# Designing a minibinder for UPF0235 protein A4S15_08215

The target is UPF0235 protein A4S15_08215 from Rhizobiales bacterium UBA3134.

Target sequence: MQNAWNVTADGVRLAVRLTPKADRDAIGGIIAGDGGHMQKVRVRAAPEDGKANDALLRLLAEALALPRRCFDLAQGASSRRKLVDIAGDPPAILSALEHLKVPRS

Starting binder sequence: MSEEEIRRRFIRRMRKALRILQRFIEMYLERARRGLSPEEEEFFRRQLENIREIFRRNIERFRRERRAARRQ

Predicted starting complex, target first:
């Protein structure tokens, strides 16, 4: 089991490797990075003017079935390595994250 | 800020931290029934330490706020 998130006082912080200008929006697998594991995410949106960042947060909200307002970019506005804060009810966030790490056959 | 409000905020923060801890214990026990890999053990250990730090910070904040309120 490989996980790209850590518990915080207000919820969870998820480490993301973002690829902008991709052929489709998708949540991929977990990869190892310098500071730990990261969730791969691809978005069609361009990197300019925060468009890719906004698309990232919207895609995560849809995938986790949590309100968009729960998601905020904590670090990495100009980096492909990002930290996303997910705020809200702890049991709901943890359950949603377990669905993300289930392997797709 | 009144001492009542300080106490109310502390209780709210502690209840939230307790719910997170309870969820993690449940996850740990479920995985342990099937056996934990060394990687899984390290992951759970790291999260438990993060939760411990949340409790520590909540207690420190409560003490600071109470001291400040009592000086006024």
């Amino acid at each position: 089991m490989q996980n790209a998130w850590n518990v915080t006082a207000d919820g969870v912080r998820l480490a993301v490797r973002l690829t902008p200008k991709a052929d489709r929006d998708a949540i991929g697998g977990i990869i190892a990075g310098d500071g730990g594991h990261m969730q791969k995410v691809r978005v069609r949106a361009a990197p300019e003017d925060g468009k890719a960042n906004d698309a990232l947060l919207r895609l995560l909200a849809e995938a986790l079935a949590l309100p968009r307002r729960c998601f905020d970019l904590a670090q990495g506005a100009s980096s492909r390595r990002k930290l996303v804060d997910i705020a809200g009810d702890p049991p709901a966030i943890l359950s949603a994250l377990e669905h993300l790490k289930v392997p797709r056959s | 800020m009144s001492e009542e409000e300080i106490r109310r905020r502390f209780i709210r923060r502690m209840r939230k931290a307790l719910r997170i801890l309870q969820r993690f214990i449940e996850m740990y026990l479920e995985r342990a029934r099937r056996g934990l890999s060394p990687e899984e053990e390290e992951f759970f250990r790291r999260q438990l330490e993060n939760i411990r730090e949340i409790f520590r910070r909540n207690i420190e904040r409560f003490r600071r706020e109470r001291r400040a309120a009592r000086r006024q």

All structures and binding effects here are computed estimates that still need testing at the bench.

## Positions near the target's W5, N6 and E98

Q: Would a mutant with R23E in the binder's first helix be preferred over its parent, the best design so far?

A: No, the parent is predicted to bind far better. Its R23 only grazes target P91, L94, S95 and E98, yet the mutant cannot be placed reliably on the target. A plausible cause is repulsion between the new glutamate and target E98.

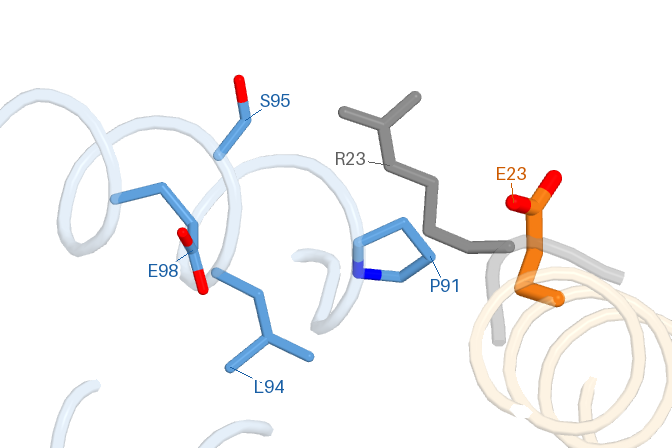
Binder substitution R23E near target P91, L94, S95 and E98, with the old side chain gray, the new one orange and target residues blue. Dashes in these pictures mark polar contacts in a single prediction; a bond that most other predictions lack is treated as absent in the text.

Q: Which direction does binding move with F24H, next door in the same helix?

A: Sharply downward, in the prediction. F24 rests against target W5 and V7, and with histidine no dependable complex emerges. Histidine keeps a ring but adds polar nitrogens, which probably suit this greasy patch poorly.

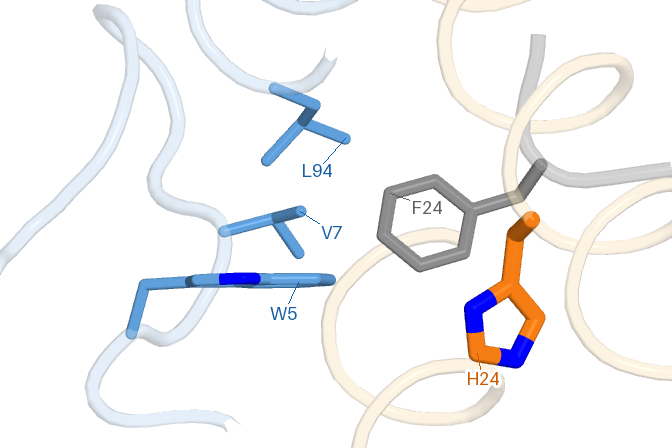
F24H beside target W5, V7 and L94.

Q: Is R46V, in the binder's second helix, something I'd regret ordering?

A: Probably, since predicted binding gets worse. R46 forms a hydrogen bond with target N6, and the valine mutant's placement is uncertain. A short, nonpolar side chain may be a poor neighbor for that asparagine, and valine is also less comfortable in a helix.

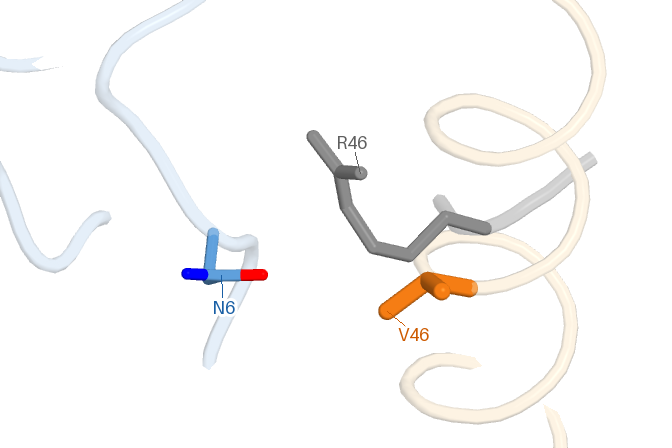
R46V beside target N6.

Q: Does a mutant combining F24N and R46E bind more tightly than the parent?

A: No, its computed binding is far weaker. The parent's F24 touches target W5 and V7 and its R46 bonds to target N6, whereas the mutant finds no trustworthy binding position. A polar residue at 24 is again a suspect, but either substitution could be responsible.

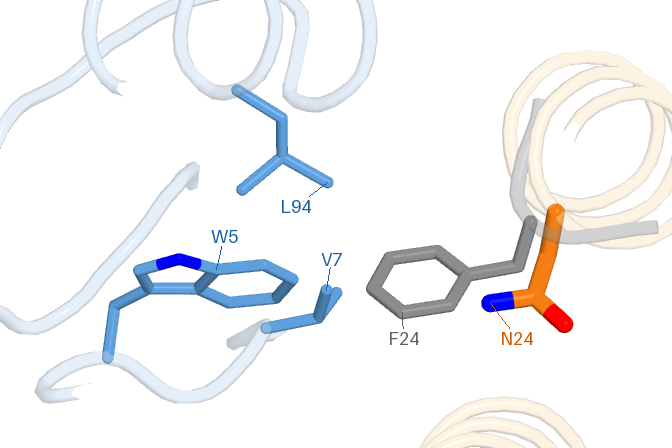
F24N beside target W5, V7 and L94.

Q: Does F24V compromise binding?

A: No, it brings a large predicted improvement and becomes the parent. Where F24 lay against target W5 and V7, valine just brushes V7, while binder I51 gains contact with that same residue. A smaller side chain that stays hydrophobic may let both helices settle closer to the target.

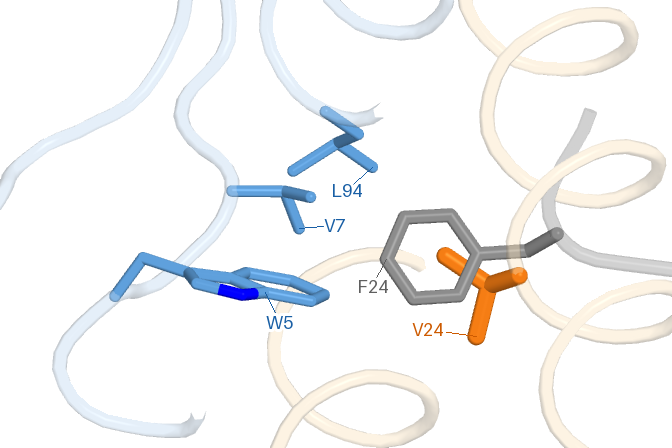
F24V beside target W5, V7 and L94.

## Around the target's P90 and P91, and the binder's tail

Q: Would I20R, in the first helix, be preferred over the parent?

A: No, the parent is expected to bind far better. I20 nestles against target V7 and P90, and the arginine mutant yields no convincing complex. The likely problem is forcing a long, charged side chain between nonpolar residues.

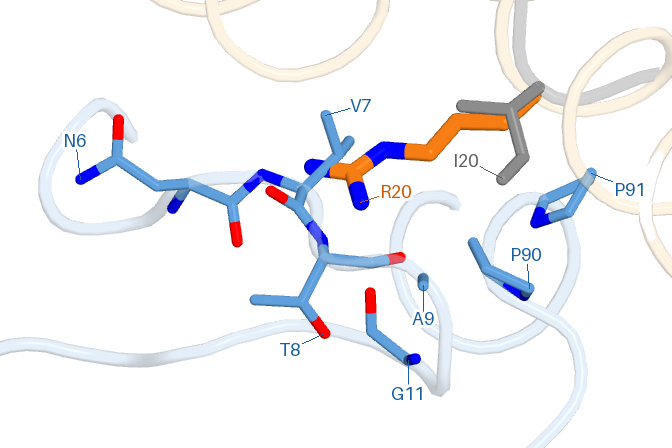
I20R laid onto the earlier design's pose, with target N6, V7, T8, A9, G11, P90 and P91.

Q: Which way does binding move with R23A?

A: Upward, by the prediction, so R23A is carried forward. In the parent, R23 contacts target P91 and forms a salt bridge with target E98. Alanine keeps only the proline contact, but binder K16 gains hydrogen bonds to the backbone of target D10 and G88, and binder N50 reaches target V7. A closer fit seems to outweigh the lost salt bridge.

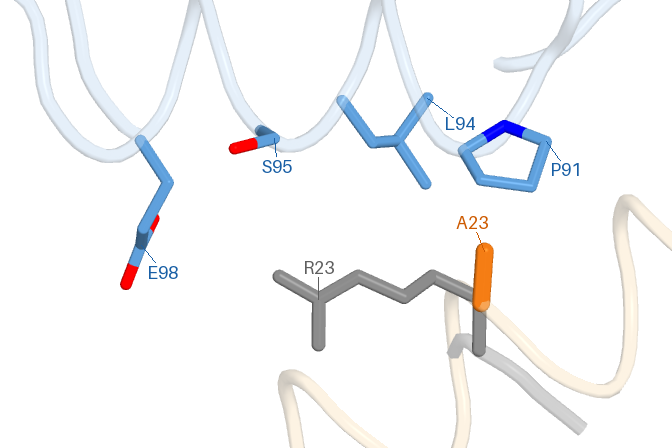
R23A near target P91, L94, S95 and E98.

Q: Would I regret ordering R71Q, at the tail of the second helix?

A: Not really, as predicted binding is about the same. Neither arginine nor glutamine makes lasting contact with the target here, so there is presumably little to gain or lose. The parent stays.

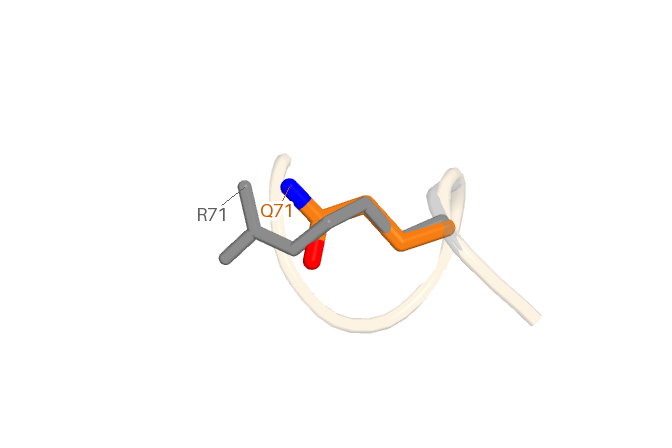
R71Q, with no target residue close enough to be drawn.

Q: Does a mutant with K16F in the first helix and E40D in the second bind more tightly?

A: Yes, it is predicted to, and both substitutions enter the parent. K16 touched target D10 and P90 and bonded to the backbone of D10 and G88. Phenylalanine trades those bonds for a ring lying across target A9, D10, G88 and P90, and binder A23 now meets P90 too. Residue 40 only skims target N3 before and after. The ring is a tempting explanation, but neither substitution is tested alone.

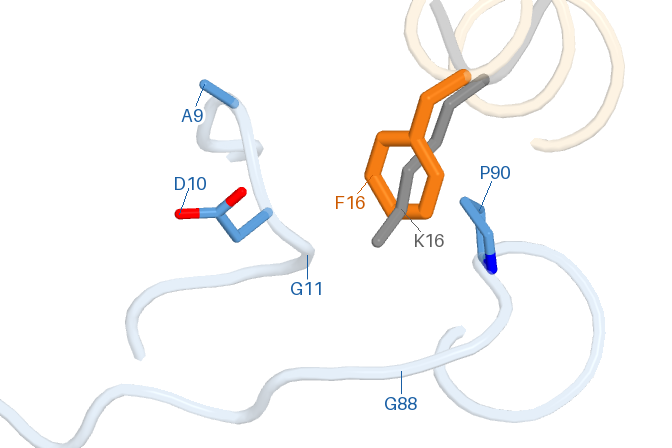
K16F among target A9, D10, G11, G88 and P90.

## Positions facing the target's N3, W5 and H37

Q: Does E39N, early in the second helix, compromise binding?

A: No, it matches the parent in the prediction and is not adopted. E39 leans on target H37 and hydrogen-bonds to it, while asparagine only grazes target N3 and H37. New hydrogen bonds from binder D40 to target N3 and from binder Q47 to the backbone of target W5 may compensate.

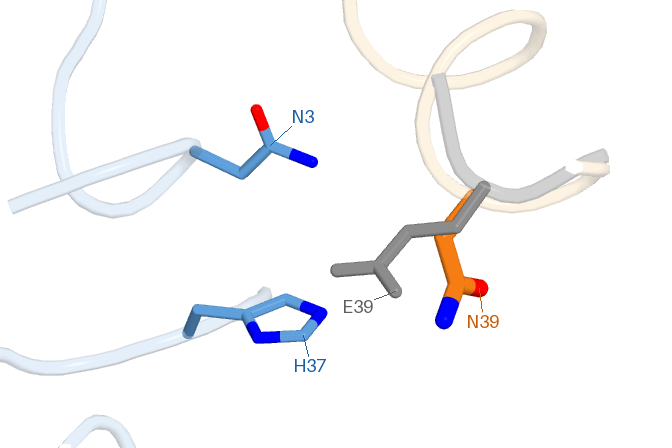
E39N near target N3 and H37.

Q: Would a mutant carrying M27L in the first helix and R46Q in the second be preferred?

A: No, neither design is expected to bind better, so the parent stays. Leucine preserves methionine's contacts with target W5 and E98. Glutamine gives up the hydrogen bond to target N6 and only brushes it, and binder N50 loses target V7. Unless the substitutions offset each other, that bond is dispensable, and valine's earlier trouble may reflect its shape or lack of polarity.

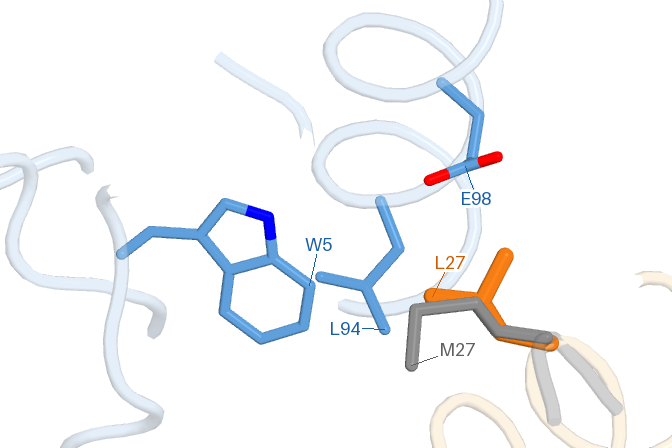
M27L near target W5, L94 and E98.

Q: In which direction does F43W, in the second helix, move binding?

A: Downward, as computed. Tryptophan retains phenylalanine's contacts with target N3 and W5, reaches target M1 and bonds to the W5 backbone. However, binder E39 no longer lies against target H37, nor binder Q47 against W5. The larger ring may win its own contacts at its neighbors' expense.

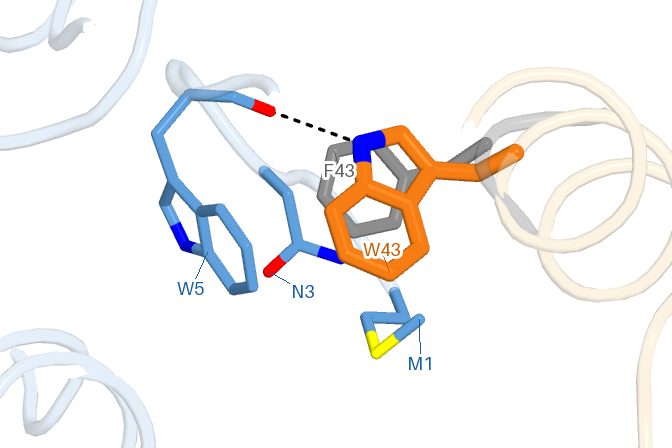
F43W beside target M1, N3 and W5.

## The target's D10 and P90 loops

Q: Is F16Y together with E39L an order I'd regret?

A: Not really: predicted binding is essentially unchanged, and neither is kept. Tyrosine still covers target A9, D10 and P90 and adds hydrogen bonds to the backbone of target D10, G11 and G88. Leucine cannot bond to target H37 and only skims it and N3, while binder N50 loses target V7. Gains and losses may cancel, or both may be small.

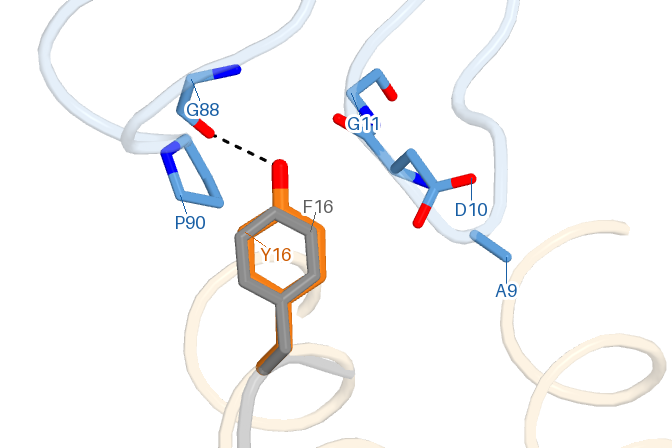
F16Y among target A9, D10, G11, G88 and P90.

Q: Does R19Q, in the first helix, make the binder hold on more tightly?

A: No, modelled binding stays about level, and R19 remains. Arginine forms a salt bridge with target D89 and touches target P90 and P91, whereas glutamine keeps only P90. Binder R31 gains contact with target E98, and binder D40 bonds to target N3. The salt bridge appears replaceable.

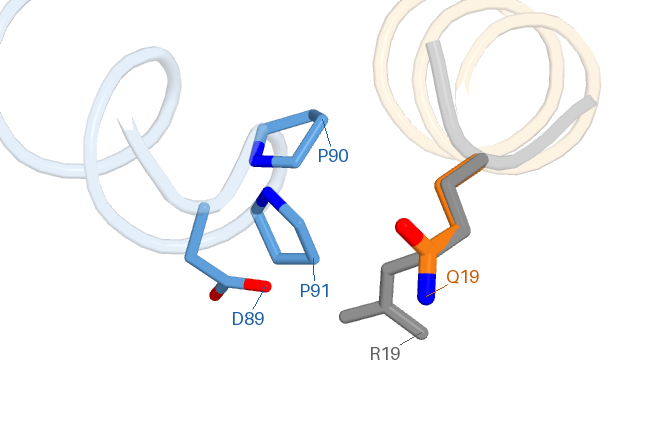
R19Q near target D89, P90 and P91.

Q: Does A23Y compromise binding relative to the parent?

A: Yes, severely, according to the prediction. Alanine sits against target P90 and P91, while tyrosine meets P91 and L94. Binder F16 exchanges target A9 for D89, and binder R31 reaches target M1, but binder R19 loses P91 and binder N50 loses V7. The bulky ring probably shifts the helix, consistent with alanine's advantage over arginine.

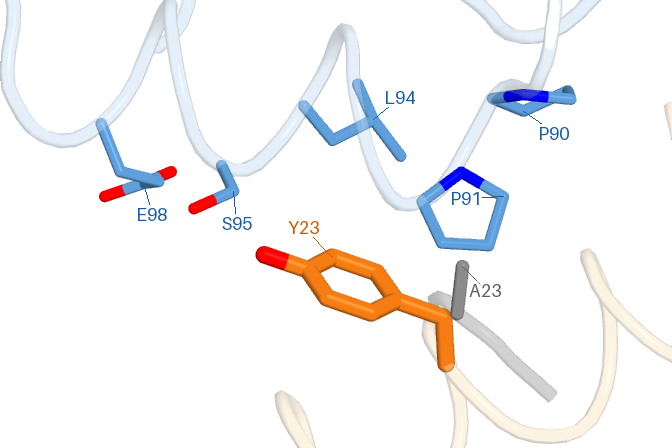
A23Y near target P90, P91, L94, S95 and E98.

## The second helix along the target's strands

Q: Would F43S be preferred over the parent?

A: No, the parent is predicted to bind far better. F43 lies against target N3 and W5, and with serine the binder has no well-defined place on the target. This small, polar side chain presumably leaves W5 uncovered. Taken with F43W, the result suggests that phenylalanine is about the size this site needs.

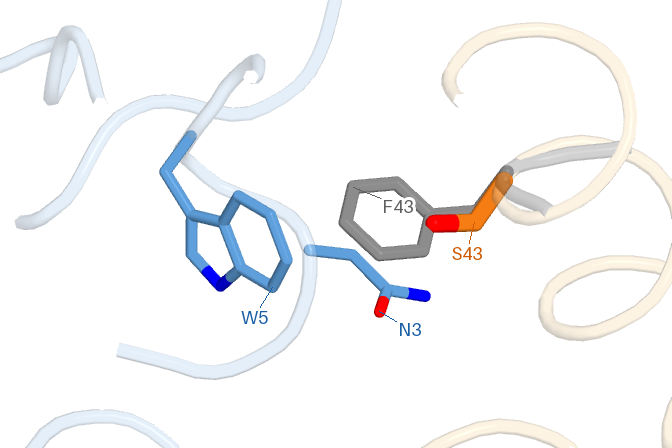
F43S laid onto the earlier design's pose, with target N3 and W5.

Q: Which direction does binding move with E39Y?

A: Steeply downward, in the computation. The binder adopts a different pose, with tyrosine against target P90, whereas glutamate bonded to target H37. Asparagine and leucine also lose that bond without evident harm, so the large ring is the likelier cause, though the contacts do not show why the binder moves.

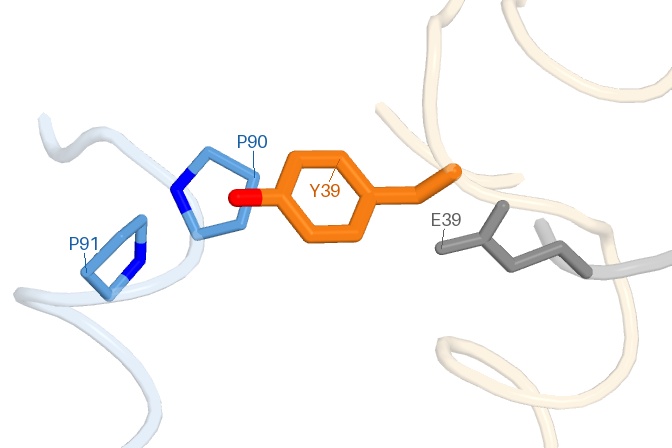
E39Y near target P90 and P91, with the old binder laid onto the new pose.

Q: Would I regret ordering Q47L?

A: Probably, because expected binding is worse. Q47 touches target W5 and hydrogen-bonds to target N6 and the backbone of V7. Leucine contacts W5 and N6 but cannot make those bonds, and binder R46 loses its bond to N6. Binder N50 picks up N6 and a bond to the V7 backbone, and binder F16 reaches target G11, apparently without repaying the loss. This strand edge seems to need a polar partner.

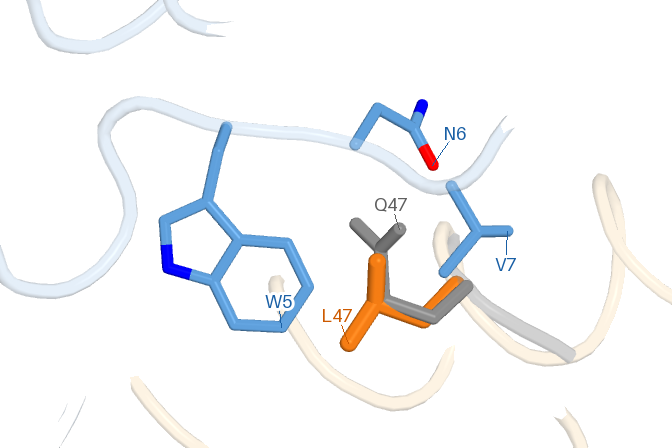
Q47L beside target W5, N6 and V7.

## What this target wants

The best design carries K16F, R23A, F24V and E40D. It is predicted to bind far better than the start, with a confidently modelled interface.

Final binder sequence: MSEEEIRRRFIRRMRFALRILQAVIEMYLERARRGLSPEDEEFFRRQLENIREIFRRNIERFRRERRAARRQ

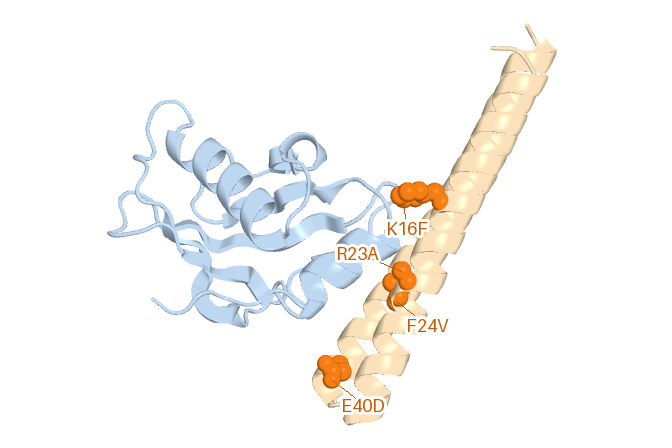
The final complex, with the target pale blue, the binder pale orange and side chains that differ from the start as orange spheres.

The predictions favor a close, mostly nonpolar fit along the binder's first helix. That means an aromatic ring at 16 over target A9, D10 and P90 (though it arrived together with E40D), isoleucine at 20 against target V7 and P90, alanine at 23 beside target P90 and P91, and a compact hydrophobic residue at 24. Methionine, or apparently leucine, serves at 27 against target W5, while binder R31 and R34 form salt bridges with target E98.

On the second helix, they favor phenylalanine at 43 against target W5, glutamine at 47 bonding to target N6 and the V7 backbone, and a long polar side chain at 46. Binder N50, I51 and I54 extend the contact along target V7, T8 and A9. Positions 19, 39 and 71 accept some substitutions with little predicted effect.

The computed results argue against arginine at 20, acid or bulk at 23, polar residues at 24, tyrosine at 39, a much smaller or larger residue at 43, and nonpolar replacements at 46 or 47. Overall, they reward side chains that let their neighbors fit more than side chains that simply add contacts of their own.